# Mutating a minibinder against HARBI1

The target is the putative nuclease HARBI1 from Acanthomorphata.

Target sequence: MVVFPGHKPLRNIKEEFHRIAGLPNVMGCVDGTQIPITAPAENEADYVNRKSFHSINVKIICDAAYIVTNVEAKWPGSVHDSRIYRECSLSNRFARGEFDGYLLGDRGCPCQPSLLTPYPDPEPGPQQRFNVAHCRTRARVEMTIGTLKSRFQCLQKLRVTPERACDIIVACVVLHNIAIIRGEQHPAIRSR

Starting binder: MVRYEERGDIIRIRIYDEDGDLILDFEVYMSVLFEEYYEVLKIVDEEKARKVVAKLRELKRRRQ

A model of the two together, with the target as the first chain:
């Protein structure tokens, strides 16, 4: 159900991204989100994030149609996003050269050859146009996370162990994908 | 425990664990193919996954 870069042919995935704002060779948009949990019985401090609540730090990659193509739901809330991006299994697959293309990340992502981030101080012209296209394209993963949290109200706070929470998060992601594939879309997505 | 709420063509499904805590709360259109739901829901609880799929099939038969 969750397959990177997706179930569609790679050419089609790249073409669908290109239609958004003209960026070539995009395979996915990546973002992270904190999913609140109750204080765990063990290793409680590991799960306290920078906003001082207990959570799982979840990494999501989606395609242009809001389908989640990768989910990492195993990191305690205190773990910084940069560590997750460096240590995830997908990073190793990119390093081995398995993919011809790029992911789009926000400015907080680590600098990597296959992970494109916005220019922090863009010069007029091509750099500014890239940042605009990048922002428009990455709206897809922002909307995907928002839709997940709206459709699956349990993701507002999971009152289970961290291990159980991770399983539930993955199940919600797969249910989200099934709904999109079958034409069952959350009202928020349908109105946009 | 699994609880169901029908609202027209939509069924709301709530799945609780052995301790009574809510673990999943979601909606499906009754027109949906249910085999994929079983494979997903068994990640959380296989017995409850069987109950959900059986219930959805029953409801779909009643509407034919």
């Amino acid at each position: 159900m969750v397959v990177f870069p997706g179930h569609k042919p790679l050419r089609n995935i790249k073409e669908e991204f290109h239609r958004i704002a003209g960026l070539p060779n995009v395979m996915g948009c990546v973002d992270g989100t904190q999913i609140p949990i109750t204080a765990p019985a063990e290793n409680e401090a590991d799960y306290v994030n920078r906003k001082s609540f207990h959570s799982i730090n979840v990494k999501i990659i989606c395609d242009a149609a809001y389908i989640v193509t990768n989910v990492e739901a195993k990191w305690p809330g205190s773990v910084h996003d940069s560590r997750i991006y460096r240590e995830c299994s997908l990073s190793n697959r990119f390093a081995r050269g398995e993919f011809d293309g790029y992911l789009l990340g926000d400015r907080g992502c680590p600098c990597q050859p296959s992970l494109l981030t916005p220019y922090p101080d863009p010069e007029p012209g091509p750099q500014q146009r890239f940042n605009v296209a990048h922002c428009r394209t990455r709206a897809r993963v922002e909307m995907t996370i928002g839709t997940l949290k709206s459709r699956f109200q349990c993701l507002q706070k999971l009152r289970v162990t961290p291990e159980r929470a991770c399983d539930i998060i993955v199940a919600c992601v797969v249910l989200h994908n099934i709904a999109i594939i079958r034409g069952e879309q959350h009202p928020a997505i349908r109105s946009r | 425990m699994v609880r169901y709420e029908e609202r027209g063509d939509i069924i709301r499904i709530r799945i609780y664990d052995e301790d009574g805590d809510l673990i999943l709360d979601f909606e499906v259109y009754m027109s949906v193919l249910f085999e994929e739901y079983y494979e997903v829901l068994k990640i959380v609880d296989e017995e409850k996954a069987r109950k959900v799929v059986a219930k959805l099939r029953e409801l779909k038969r009643r509407r034919q």

Every structure and binding effect described here is a computational prediction, not a measurement.

## 1. I23M

Binder I23, on strand 3, rests against target I168. Is I23M likely to strengthen binding?

No, it is predicted to be about neutral, so the starting design remains the running best. M23 only grazes target C154. Elsewhere, binder D21 gains a salt bridge to target R159, while binder Y37 loses its hydrogen bond to target E184. These shifts may offset one another.

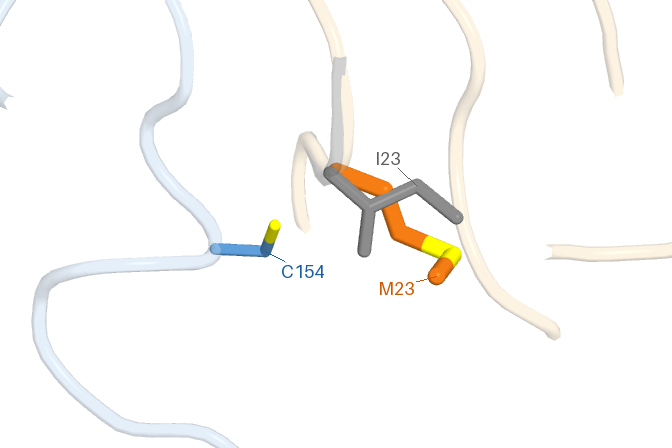
I23M near target C154, with the old side chain gray, the new one orange and target residues blue. Only one of the repeated predictions is pictured each time, with dashes for its possible hydrogen bonds; the description keeps to bonds found in a majority of the models.

## 2. Y37F

Binder Y37, on helix 1, contacts target L175 and I178 and hydrogen-bonds to E184. Should we expect Y37F to leave binding intact, or change it?

Expect a change for the worse. The binder can no longer be placed reliably. The missing hydroxyl may matter, although variant 1 loses the same hydrogen bond without apparent cost.

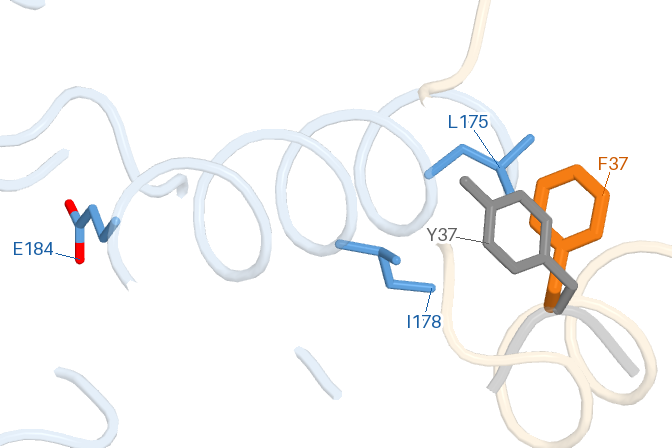
Y37F with target L175, I178 and E184.

## 3. L24Y/D25H

On strand 3, binder L24 lightly contacts target C154, I168 and C172, while binder D25 skims target R151 through C154. Does L24Y/D25H strengthen, weaken or preserve binding?

It weakens binding, by this prediction, and no dependable complex emerges. Tyrosine's bulk or the lost negative charge could be responsible.

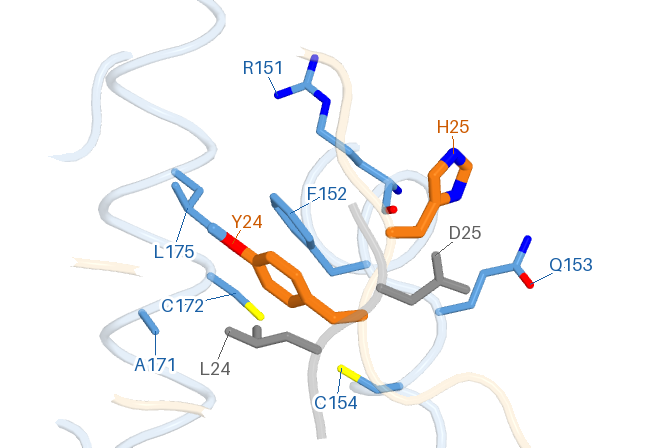
L24Y/D25H with target R151 through C154, A171, C172 and L175.

## 4. V40M

Binder V40, on helix 1, nestles against target A171, V174 and L175. Is V40M likely to improve binding?

No, predicted binding weakens, and the binder's placement becomes uncertain. This hydrophobic patch on the target helix probably accommodates compact valine better than long methionine.

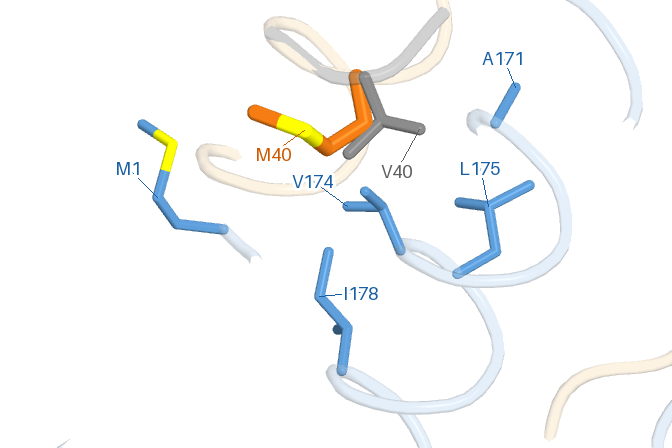
V40M with target M1, A171, V174, L175 and I178.

## 5. E36S/V44S

On helix 1, binder E36 forms a salt bridge with target R182, and binder V44 makes a backbone hydrogen bond to target R164. Should E36S/V44S leave binding intact?

No, it is predicted to weaken it, leaving no well-defined complex. Serine can still make backbone bonds, so lost charge or lost hydrophobic surface is the likelier cause, though the two cannot be separated here.

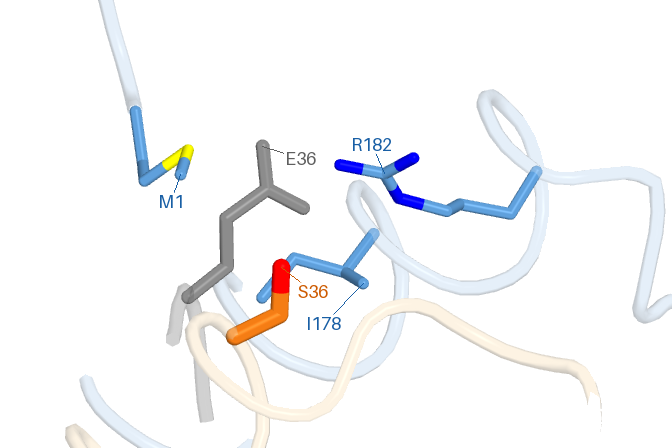
E36S, overlaid on the earlier complex, with target M1, I178 and R182.

## 6. L24I/Y37G

Binder L24 on strand 3 brushes target C154, I168 and C172, and binder Y37 on helix 1 engages target L175, I178 and E184. What is the best estimate for L24I/Y37G?

Predicted binding is weaker, with no reliable placement. Glycine removes the ring and may destabilize the helix, but L24I could also contribute.

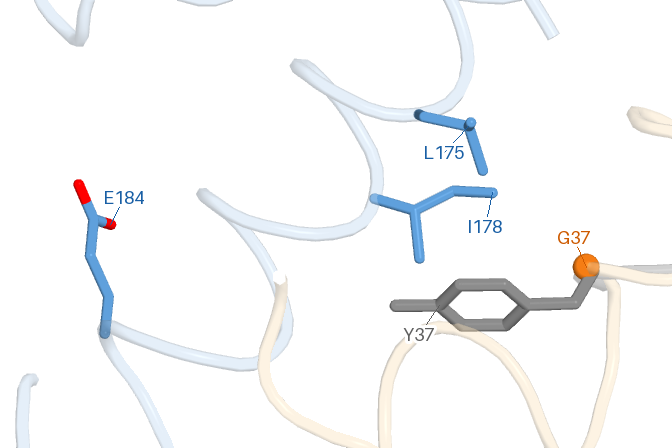
Y37G with target L175, I178 and E184.

## 7. I13V/L59I

Binder I13 on strand 2 and L59 on helix 2 make no consistent contact with the target. Is I13V/L59I likely to strengthen binding?

Yes, the predicted gain is large, and this variant becomes the running best. Neither new residue steadily touches the target. Binder Y29 and V32 leave target E184 for A179 and I178, respectively, and binder E27 loses its backbone hydrogen bond to target R151. Repacking within the binder may present these side chains to more hydrophobic partners, but neither mutation can be credited alone.

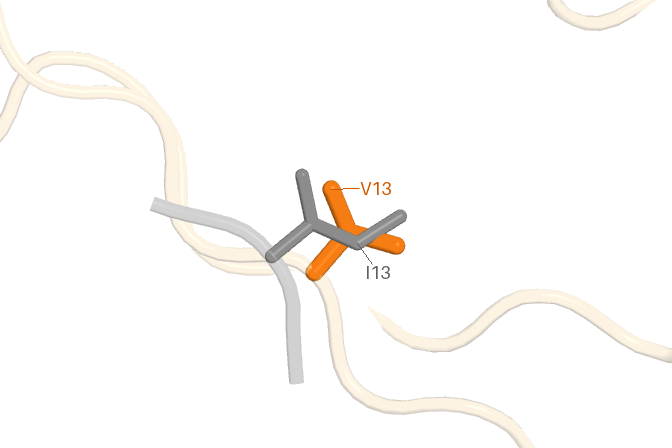
I13V, with no target residue close enough to draw.

## 8. E36K

Binder E36 on helix 1 still pairs with target R182. Should we expect E36K to leave binding intact, or change it?

Expect a change for the better, and E36K joins the running best. K36 only brushes target I178. Binder Y29 gains contact with target R182, while binder F26 loses target F152. The salt bridge appears dispensable, and releasing R182 may let it settle against the tyrosine.

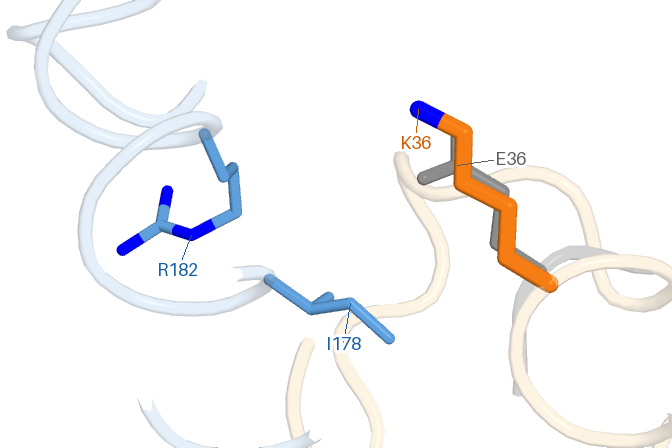
E36K with target I178 and R182.

## 9. D25N/D45Q

Binder D25 on strand 3 grazes target R151 and F152, and binder D45, in a loop, grazes target R164. Does D25N/D45Q strengthen, weaken or preserve binding?

It greatly weakens computed binding, and the complex becomes uncertain. Both mutations remove a negative charge near a target arginine, so electrostatic attraction may matter even where contact is slight.

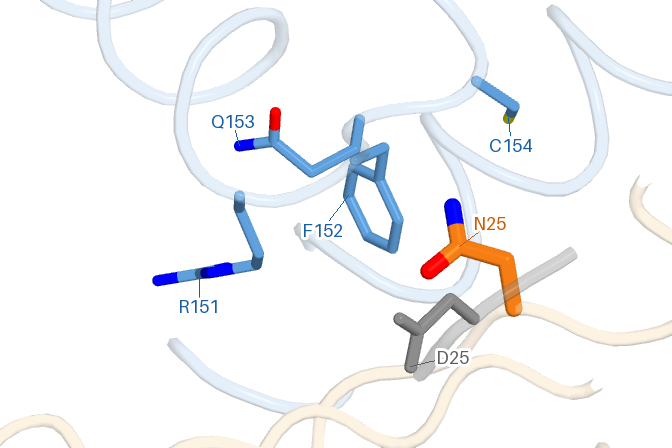
D25N, overlaid on the earlier complex, with target R151 through C154.

## 10. I23V/F26R

On strand 3, binder I23 lies against target I168, and binder F26 against target L175. Is I23V/F26R likely to tighten binding?

No, predicted binding is far weaker, without a trustworthy placement. Arginine's charge probably suits this hydrophobic surface poorly, although the shorter valine may share the blame.

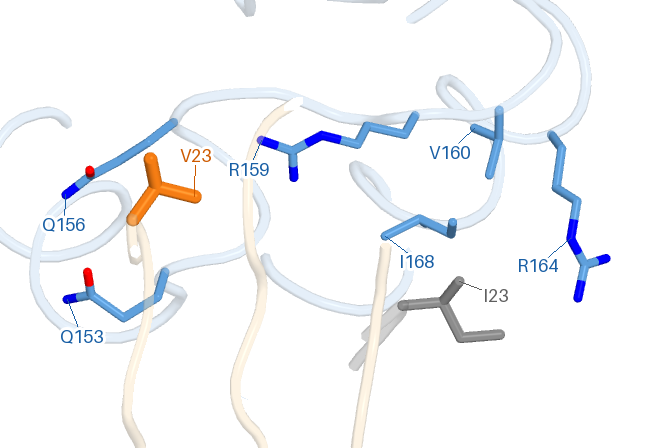
I23V, overlaid on the earlier complex, with target residues including V160, R164 and I168.

## 11. L22I

Binder L22, in a loop, makes glancing contact with target C154. Should L22I leave binding intact, or change it?

It is predicted to leave it about the same, and the running best stays. I22 touches C154 just as lightly, suggesting that branching matters little at this peripheral position.

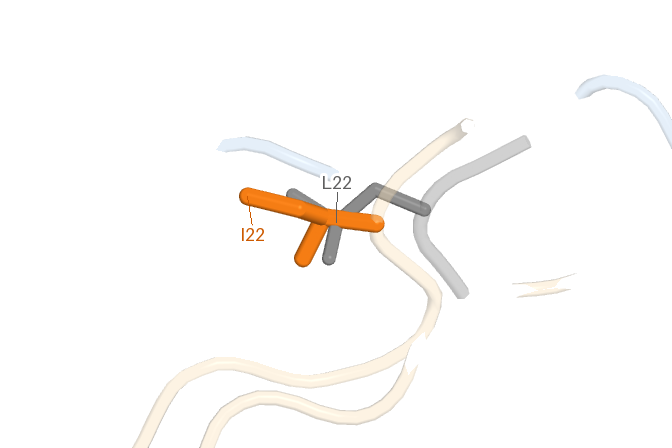
L22I, with no target residue close enough to draw.

## 12. Y29K

Binder Y29, on strand 3, leans on target A179 and R182. What is the best estimate of how Y29K affects binding?

Modelled binding falls sharply. K29 keeps no steady contact with the target, probably because lysine lacks the ring's broad surface and brings positive charge near R182.

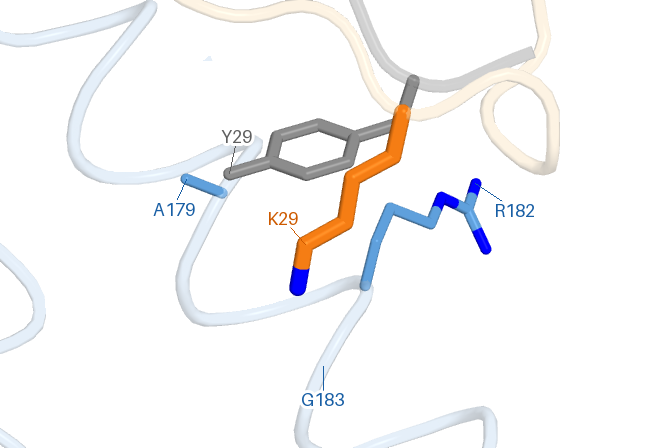
Y29K with target A179, R182 and G183.

## 13. S31D

Binder S31, in a loop, just reaches target R182. Is S31D likely to strengthen binding?

Yes, predicted binding improves, and S31D enters the running best. D31 forms a salt bridge with target R182, and binder F26 regains target F152. A carboxylate within reach of the arginine plausibly explains the gain.

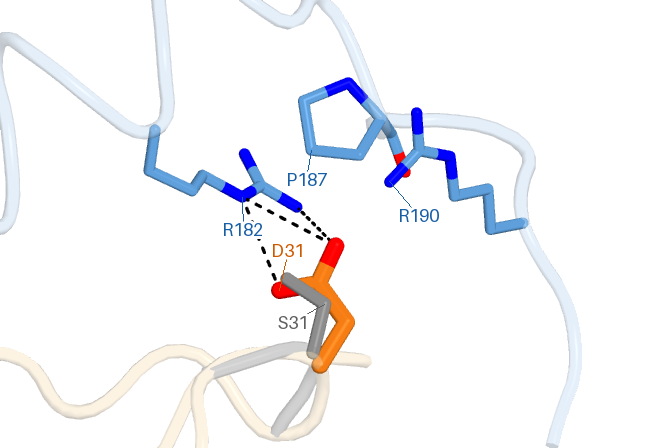
S31D with target R182, P187 and R190.

## 14. Y29S

Binder Y29 on strand 3 still contacts target A179 and R182. Should we expect Y29S to leave binding intact, or change it?

Expect a large change for the worse. S29 keeps R182 but not A179, and binder F26 loses target F152. Since neutral serine suffers as lysine does, the missing ring is the likely common cause.

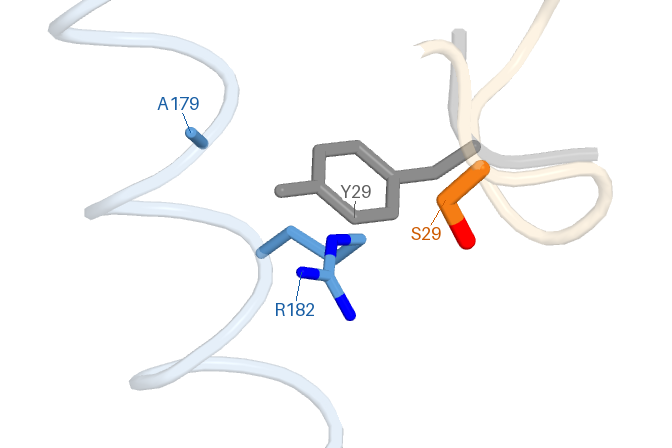
Y29S with target A179 and R182.

## 15. V44F

Binder V44, on helix 1, contacts target I168 and makes a backbone hydrogen bond to target R164. Does V44F strengthen, weaken or preserve binding?

It weakens it greatly, by this prediction. F44 gives up both interactions and lies against target D167 and A171. The ring is probably too large for valine's niche and may displace the backbone.

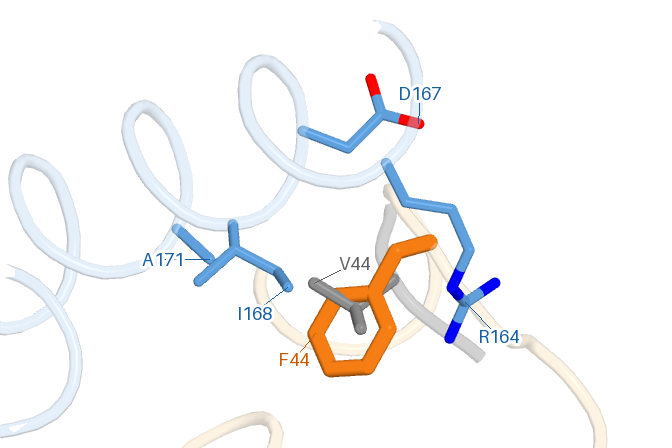
V44F with target R164, D167, I168 and A171.

## 16. V32N

Binder V32, in a loop, sits against target I178 and R182. Is V32N likely to improve binding?

No, the predicted loss is large. N32 makes no lasting target contact, and binder Y29 loses target A179. A polar amide seems a poor partner for isoleucine and the hydrocarbon stem of arginine.

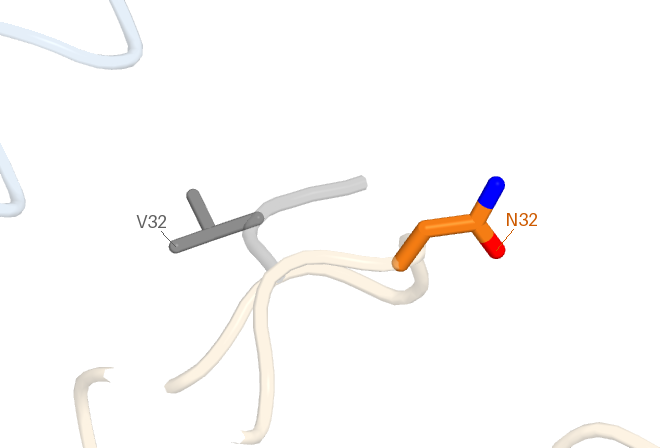
V32N, with no target residue close enough to draw.

## 17. F26Y

Binder F26, on strand 3, contacts target F152 and L175. Should F26Y leave binding intact, or change it?

It is predicted to make binding much worse. Y26 keeps both partners, so the contacts do not explain the loss. One possibility is the cost of burying a hydroxyl among nonpolar side chains.

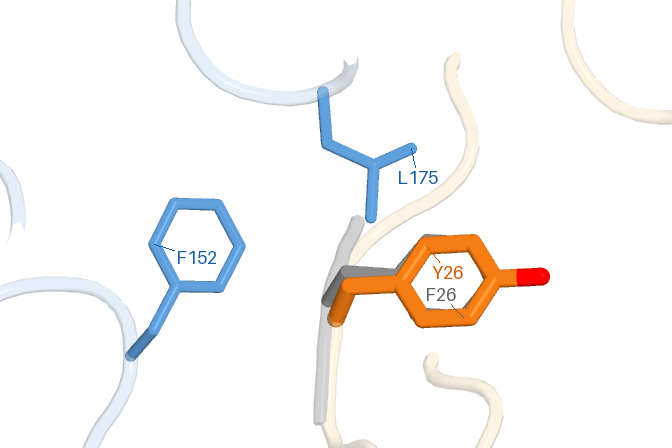
F26Y with target F152 and L175.

## 18. D17E/V32Y

In the binder's loops, D17 skims target R159 and V160, while binder V32 contacts target I178 and R182. What is the best estimate for D17E/V32Y?

Computed binding weakens. E17 contacts target V160 and R164, forming a salt bridge with the latter, but Y32 retains only target I178. Binder F26 and Y29 also lose target F152 and A179, respectively. The bulky tyrosine may disrupt more than the salt bridge repays, though neither mutation is tested alone.

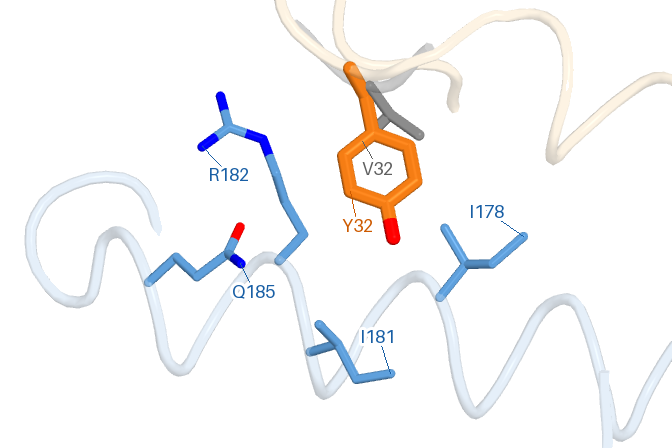
V32Y with target I178, I181, R182 and Q185.

## What this target wants from a binder

The best design carries I13V/S31D/E36K/L59I and is predicted to bind far better than the start, with a confidently modelled interface.

Final binder: MVRYEERGDIIRVRIYDEDGDLILDFEVYMDVLFEKYYEVLKIVDEEKARKVVAKLREIKRRRQ

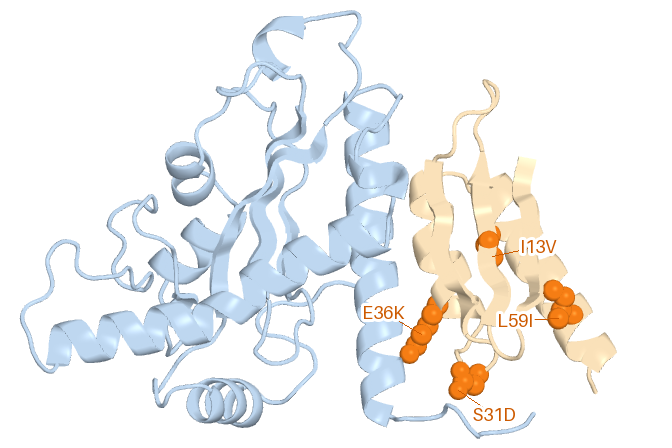
The final complex, with the target pale blue, the binder pale orange and mutated side chains as orange spheres.

The predictions favor hydrophobic coverage of the target helix from I168 to A179. On the binder, that means phenylalanine at 26, tyrosines at 29 and 37, and compact valines at 32, 40 and 44. Binder positions 22 and 23 tolerate the conservative single swaps tried, and small changes away from the interface, here I13V/L59I together, can help greatly.

Around this core, the predictions favor well-placed acidic residues. Binder D9 and D31 pair with target R182, and the D25/D45 pair is worth keeping, although position 36 does better with lysine than glutamate. They argue against extra bulk at binder positions 40 and 44, a polar amide at 32, losing the ring at 29, adding a hydroxyl at 26 or removing the one at 37.